The starting design was a 91-residue minibinder that laid its first strand alongside a strand of its target, a bacterial DUF5678 domain-containing protein. Structures and outcomes here all come from computation, and none was measured.

Target: MSVTAGSASQTIPKSYWQDEQWAFDHYPELVKRYGHRWVAVVNRRVIATSKSSVKAEEQARAKTGRQLPIAVVYVETSWRIYNENC

Starting binder: HLFDYRAMLIVPEDGPGGIRRAMLNVTLNGMFMFLRRDKDTGEPVLAVYRPDGRYEELRISEDEFDRIVRSIVDRHDFDEAILLMLRLLAQ

Folding the sequences together gives this model.
Amino acid sequence: MSVTAGSASQTIPKSYWQDEQWAFDHYPELVKRYGHRWVAVVNRRVIATSKSSVKAEEQARAKTGRQLPIAVVYVETSWRIYNENC
Amino acid sequence: HLFDYRAMLIVPEDGPGGIRRAMLNVTLNGMFMFLRRDKDTGEPVLAVYRPDGRYEELRISEDEFDRIVRSIVDRHDFDEAILLMLRLLAQ
């Protein structure tokens, strides 16, 4: 049975995904510095961190003036990475 | 390999349910696909950012999420994981 009616269709800026991917690419470094908190990334830099995702986003928005969605990533303290470039 | 792609799966090891909290990013022909859990509901989400700038989210089942992640964790088969993701997005 299909559940496709729940799909959300919207436009999110390319910068959001670029910043999220930057955080993903630098995850080991973020873990060392920030562990167990949300990090808000704007223009491929950590602008704010908080134990609350909402506060991290609010702080990053206040500092940058960005009106569009801001990438906020939770940083764990221990992880395993599987990757492949094909 | 079936596809030209870049993929990275991060599996947290802290606390129970590490596989359930896995995060997967795939870049394929300018398309960016990712697998996450909704931070408010905990439900699995498969999302895609397409080359034309469109962003779409699809709610998927726990079984679908688990199959994608275990393709990589248990079988080291990124092609299988990507095929599963593409099949879901094609529905």

Binder residues Tyr5, Ala7, Leu9 and Val11 made backbone hydrogen bonds to target Cys86, Glu84, Tyr82 and Arg80. The face of the binder's sheet covered target Trp17 and Phe24, while its helices reached Tyr82. Each step below started from the baseline, the best design up to that point.

The first step was E57A, at a binder glutamate on strand 5 that only grazed target Gly6. Predicted binding went up, and the substitution was kept. Ala57 lightly touched target Thr4, Ala5 and Gly6, and binder Arg36 gained packing on target Val3. A small, uncharged residue may have let the target's N-terminal loop settle closer.

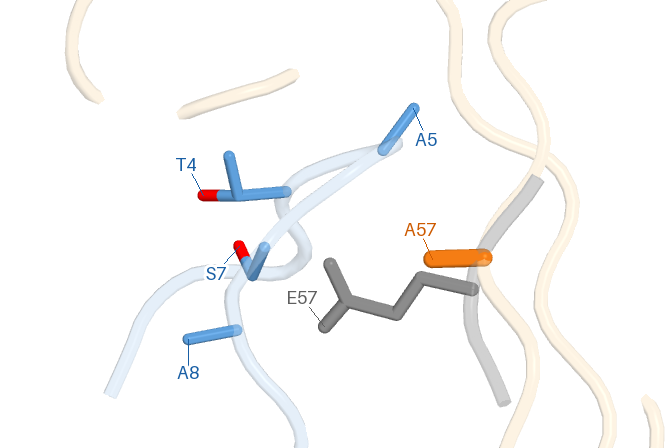
E57A beside target Thr4, Ala5, Ser7 and Ala8, with the old side chain gray, the new one orange and the target blue. The close-ups each come from a single predicted structure, whose polar contacts are dashed; some don't hold up in repeat predictions, and the text doesn't count them.

Next came A7Y with L58I. Binder Ala7 paired with the backbone of target Glu84, while Leu58 had no steady contact. The calculation suggested poorer binding, and the pair was dropped. The model could not place this variant reliably. Tyrosine may have crowded the paired strands, though it was not tested alone.

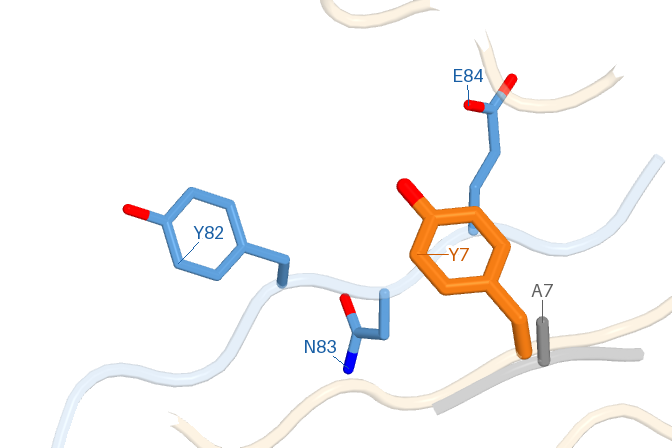
A7Y with target Tyr82, Asn83 and Glu84.

Step three combined I10W, N25T and V73M. Binder Ile10 packed on target Phe24, Tyr27 and Trp79, Asn25 hydrogen-bonded to Glu20 and Gln21 and touched Phe24, and Val73 rested on Tyr82. Predicted affinity weakened, so the baseline stayed. The pose was uncertain, but tryptophan could have overfilled a site already lined with rings.

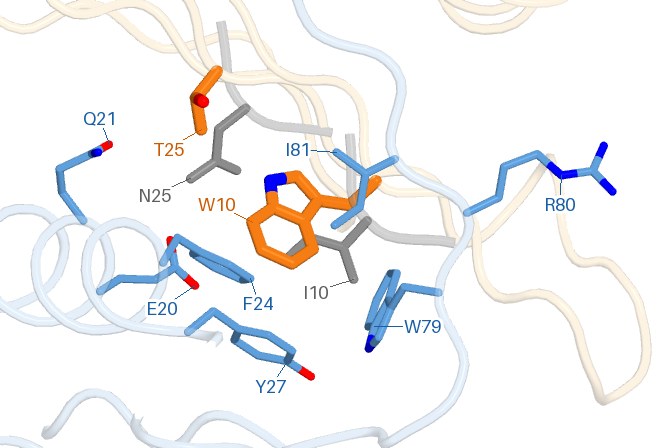
I10W and N25T with target Glu20, Gln21, Phe24, Tyr27, Trp79, Arg80 and Ile81.

Y49R replaced a strand 4 tyrosine that packed on target Trp17 and hydrogen-bonded to the backbone of target Ile12. The computed verdict was neutral, and it was not adopted. Arg49 found no lasting partner, but binder Ala47 now met Trp17 and binder Lys39 formed a salt bridge with target Glu57, perhaps offsetting the losses.

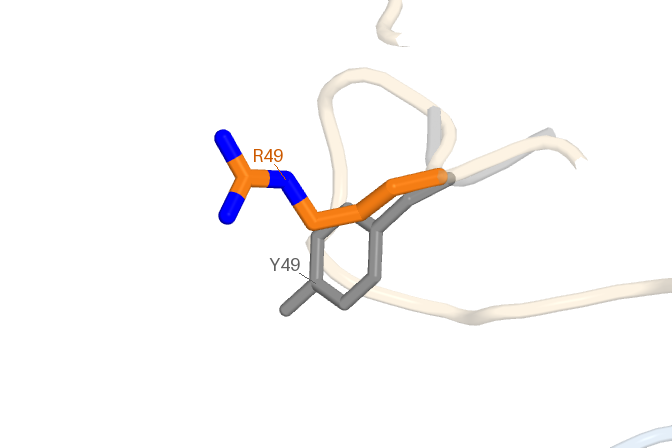
Y49R, with the old binder laid onto the new pose and no target residue near enough to draw.

Y49R was then combined with M8R, L9I and I10M. On strand 1, Met8 touched target Phe24, Ile81 and Asn83, Leu9 paired with and packed on Tyr82, and Ile10 lay against Phe24, Tyr27 and Trp79. Predicted binding stayed put, as did the baseline. The pose shifted, yet the strand 1 replacements kept their partners, with Arg8 adding a hydrogen bond to target Asn83 and Met10 reaching Ile81. Arginine's long hydrocarbon stem could apparently pack much as methionine had.

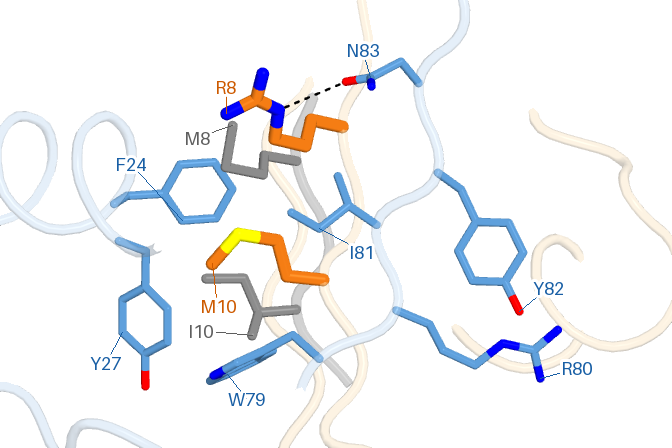
I10M and M8R with target Phe24, Tyr27 and Trp79 through Asn83.

Step six made F32L, R36M and V73L. Binder Phe32 lay on target Trp17, Arg36 formed a salt bridge with Glu20 and packed on Val3 and Phe24, and Val73 touched Tyr82. Modelling pointed to poorer binding, and the set was discarded. No dependable pose emerged. Methionine cannot form that salt bridge, which is one possible explanation.

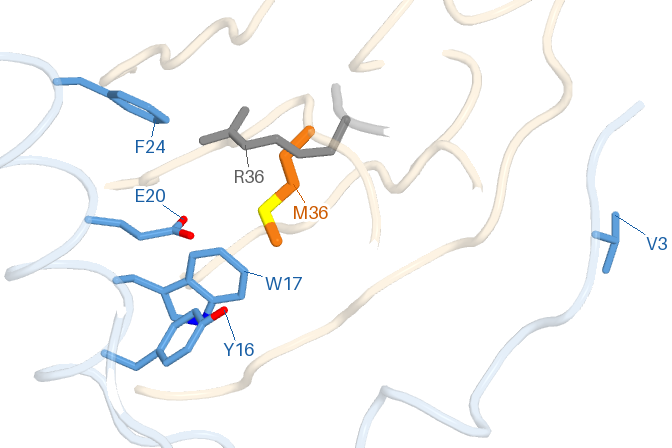
R36M with target Val3, Tyr16, Trp17, Glu20 and Phe24.

D4N, Y5Q and L9Y followed. Binder Asp4 brushed target Cys86, Tyr5 packed on Glu84 and Cys86 and hydrogen-bonded to both, and Leu9 sat against Tyr82. Computed affinity fell sharply, and none was retained. The binder's position became unclear, possibly because removing one ring and adding another disturbed the pairing strand.

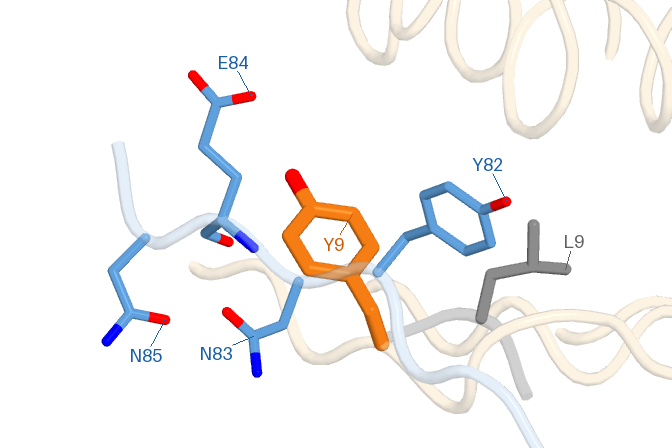
L9Y with target Tyr82 through Asn85, the variant laid onto the earlier design's pose.

P12K changed the proline ending strand 1, which packed on target Glu76. It came out neutral in the prediction and was left behind. Lys12 made a salt bridge with Glu76, hydrogen-bonded to target Ser78 and packed on Trp79. However, binder Glu13 lost its hold on Ser78, so the gains and losses may have cancelled.

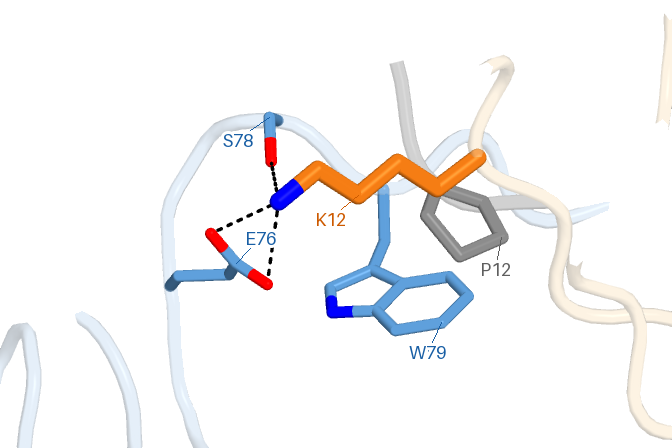
P12K with target Glu76, Ser78 and Trp79, the old binder laid onto the new pose.

Step nine brought together M8R, F32R and Y49R. Met8 had packed on target Phe24, Ile81 and Asn83, Phe32 and Tyr49 on Trp17, and Tyr49 had also bonded to the Ile12 backbone. Predicted binding rose, and all three entered the baseline. Arg8 kept its packing on Phe24 and Ile81 and hydrogen-bonded to Asn83, Arg32 skimmed target Gln21, and Arg49 had no stable contact. Added positive charge may have suited the acidic target helix carrying Glu20 and Asp25. F32R was the only newcomer, but was never isolated.

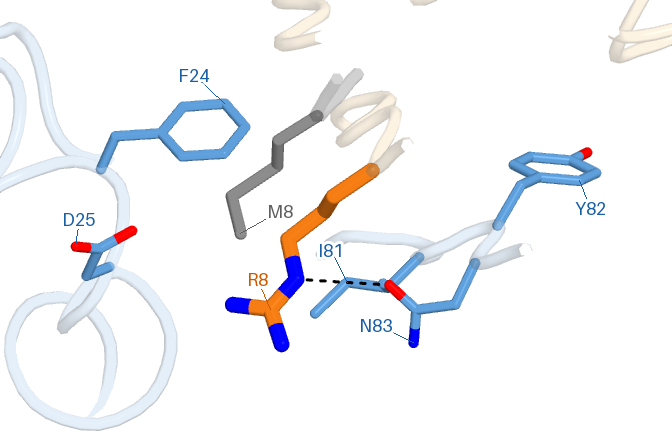
M8R with target Phe24, Asp25, Ile81, Tyr82 and Asn83.

D4N was then tried alone, at the binder loop position that brushed target Cys86. The model suggested unchanged binding, and the baseline stood. Asn4 made the same faint contact, so charge here seemed to matter little.

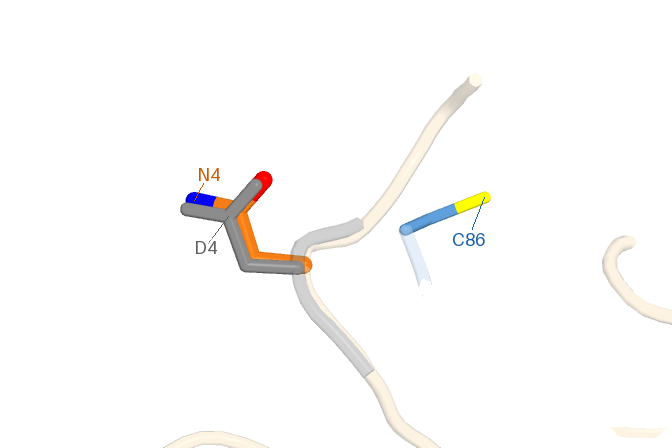
D4N beside target Cys86.

Step eleven made D4W, L9T, P12V and D38S. Binder Asp4 was near target Cys86, Leu9 on Tyr82 and Pro12 on Glu76, while Asp38 touched Val3 and bonded to the Ala5 backbone. Predicted affinity was much weaker, and the variant was set aside. With no trustworthy pose, reduced hydrophobic cover for Tyr82 was only one candidate cause.

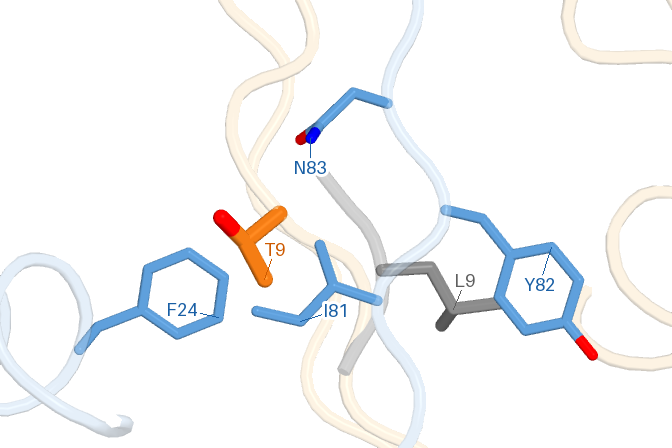
L9T with target Phe24, Ile81, Tyr82 and Asn83, the variant laid onto the earlier design's pose.

Y5F came with R37E. Binder Tyr5 hydrogen-bonded to target Glu84 and packed there and on Cys86, while Arg37 scarcely reached target Met1. The modelled effect was neutral, and neither was kept. Phe5 lost the bond to Glu84 but preserved the packing and backbone pairing, and Glu37 made no steady contact. The hydroxyl looked dispensable, although a new bond from binder His1 to Glu84 may have compensated.

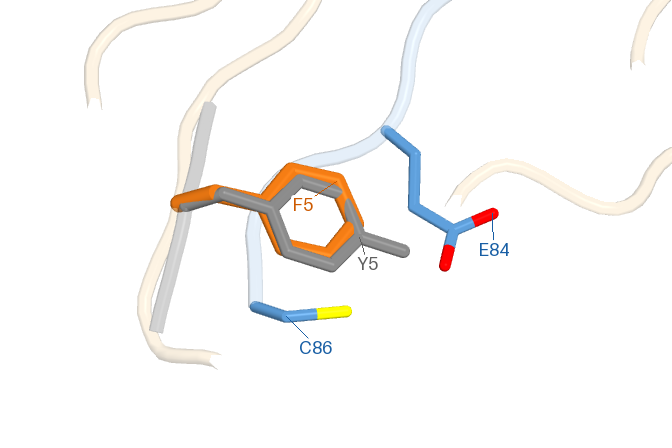
Y5F with target Glu84 and Cys86.

F3Y, R21K, L24P and R37L came next. Binder Arg21 had a salt bridge with target Glu76, while Phe3, Leu24 and Arg37 only grazed Cys86, Phe24 and Met1 respectively. Predicted binding dropped steeply, leaving the baseline in place. The complex could not be modelled with confidence. Proline lacks a backbone NH and may have disrupted the binder's strand 2.

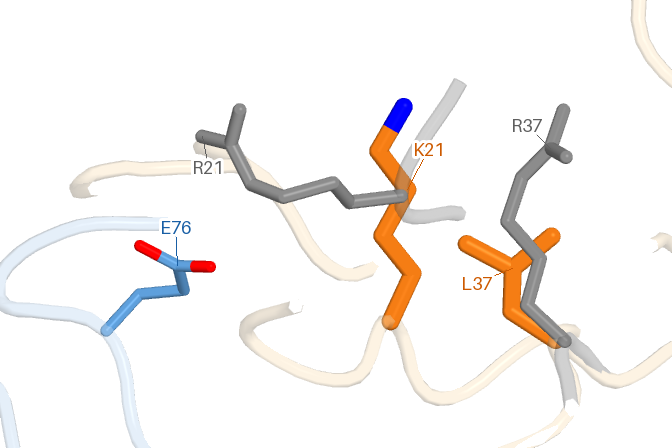
R21K and R37L with target Glu76, the variant laid onto the earlier design's pose.

Step fourteen paired A7V with R36L. Binder Ala7 bonded to the backbone of target Glu84, and Arg36 bridged to Glu20 while packing on Met1, Val3 and Phe24. The calculation indicated far poorer binding, and both were rejected. The pose was unresolved. Enlarging position 7 and removing the charge at 36 had each appeared in an earlier setback, so either could have contributed.

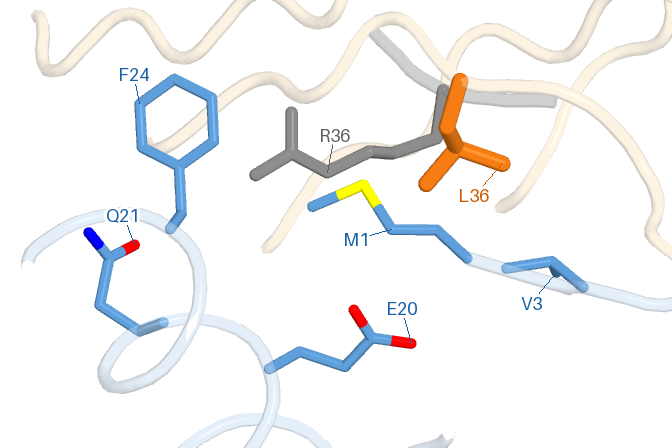
R36L with target Met1, Val3, Glu20, Gln21 and Phe24.

Then came A7P, E13D, F34A and D38Q. Binder Ala7 paired with target Glu84, Glu13 lay along Ser78 to Arg80 with a salt bridge to the latter, Phe34 packed on Trp17 and Gln21, and Asp38 held Val3 and Ala5. Expected affinity weakened greatly, and the baseline was unchanged. No convincing placement was found. Proline could have broken the strand pairing, and alanine could have left Trp17 poorly covered.

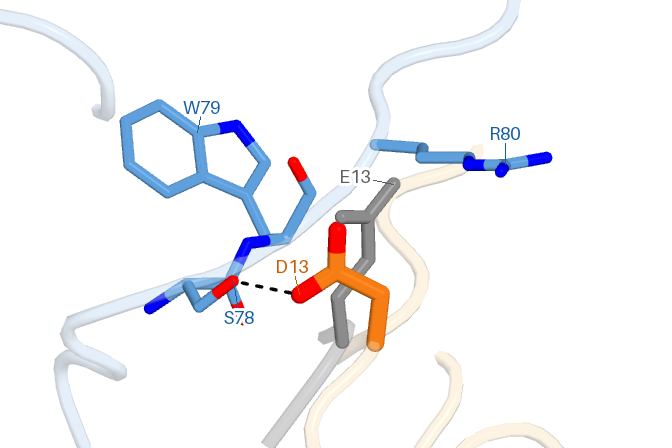
E13D with target Ser78, Trp79 and Arg80.

Step sixteen combined D4N, M31L, R50Y and D74E. Of these binder positions, only Asp4 regularly touched the target, faintly at Cys86. The predicted effect on binding was favorable, and all four were carried forward. The contacts stayed as they were and did not explain the gain. Since D4N alone had been neutral, the other substitutions or the combination presumably mattered.

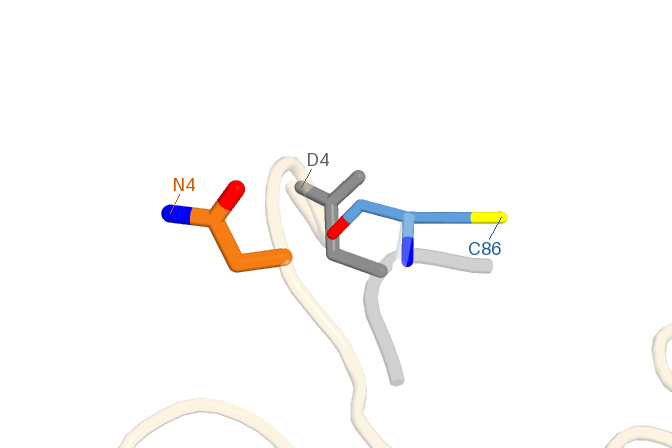
D4N next to target Cys86.

P16E was made with N25K. Pro16, in the binder's first helix, had no regular target contact, while Asn25 on strand 2 hydrogen-bonded to target Gln21 and packed on Phe24. Predicted binding went up a great deal, giving a new baseline. Lys25 packed on both residues and formed a salt bridge with target Asp25. Binder Arg32 also settled on Trp17, and Phe34 reached Glu20 and Phe24. Lysine's long stem and charged tip plausibly suited this patch, though a contribution from Glu16, still without a partner, could not be excluded.

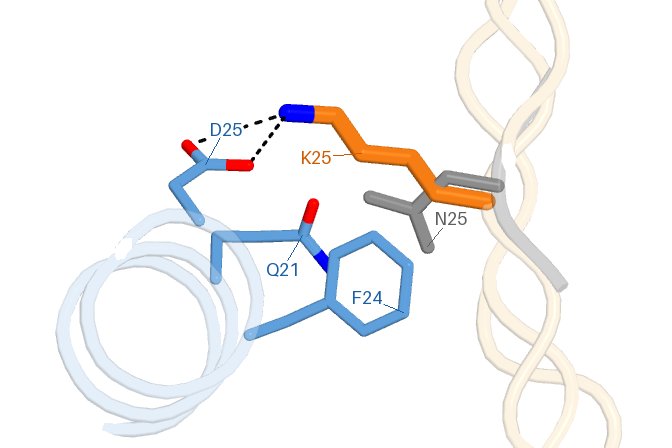
N25K with target Gln21, Phe24 and Asp25.

Y55W altered a strand 5 tyrosine that paired with the backbone of target Ile12 and packed on Ile12, Lys14 and Trp17. Modelling suggested much poorer binding, so tyrosine stayed. Trp55 touched Trp17 and Gln21 but lost Ile12 and Lys14, and binder Arg32 and Phe34 came off Trp17. The larger ring apparently displaced its neighbors and gave up a backbone anchor.

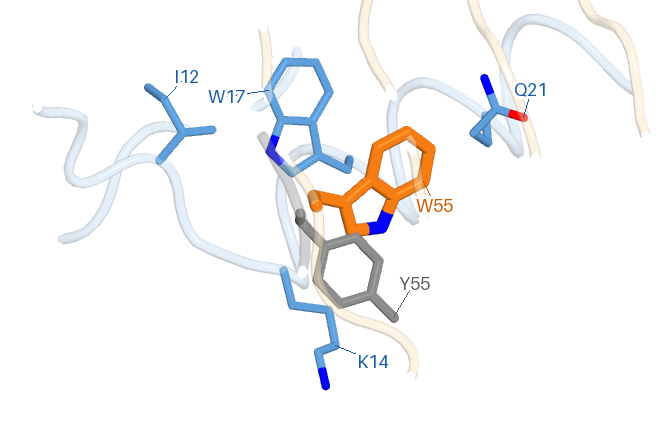
Y55W with target Ile12, Lys14, Trp17 and Gln21.

The best design overall came from step seventeen and carried D4N, M8R, P16E, N25K, M31L, F32R, Y49R, R50Y, E57A and D74E. It was predicted to bind far better than the start, with a confidently modelled interface.

Final binder: HLFNYRARLIVPEDGEGGIRRAMLKVTLNGLRMFLRRDKDTGEPVLAVRYPDGRYEALRISEDEFDRIVRSIVERHDFDEAILLMLRLLAQ

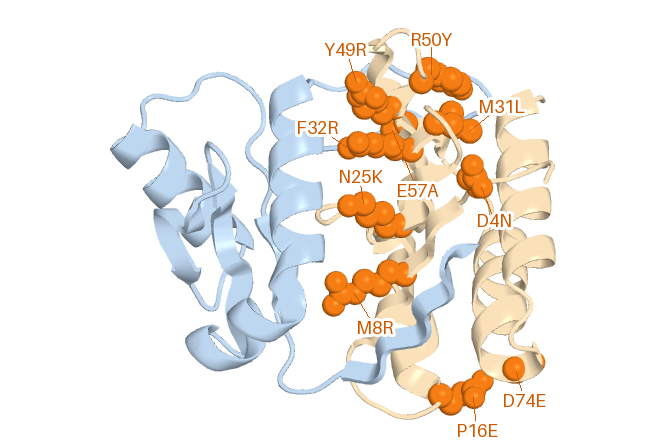
The final complex, with the target pale blue, the binder pale orange and side chains that differ from the start as orange spheres.

For this target, the predictions favored an intact binder strand, through positions 5, 7, 9 and 11, paired with target Arg80 to Cys86. That meant a ring at 5, alanine at 7 and aliphatic side chains at 9 and 10. Binder Leu9, Val11, Ile72, Val73 and Phe78 gave target Tyr82 hydrophobic cover, while Phe34 and Tyr55 packed on target Trp17. Tyr55 and a small Ala57 also paired with the backbone of the target's N-terminal loop.

Around the target's acidic helix, the models favored long, positive side chains that can also pack: Lys25 toward target Asp25, Arg36 toward Glu20, Arg8 on Phe24 and Arg32 on Trp17. The clearest thing to avoid was tryptophan at 55. Prolines within strands, larger residues at 7, tryptophan at 10, tyrosine or threonine at 9 and an uncharged residue at 36 also accompanied weaker predicted binding, though always alongside other substitutions.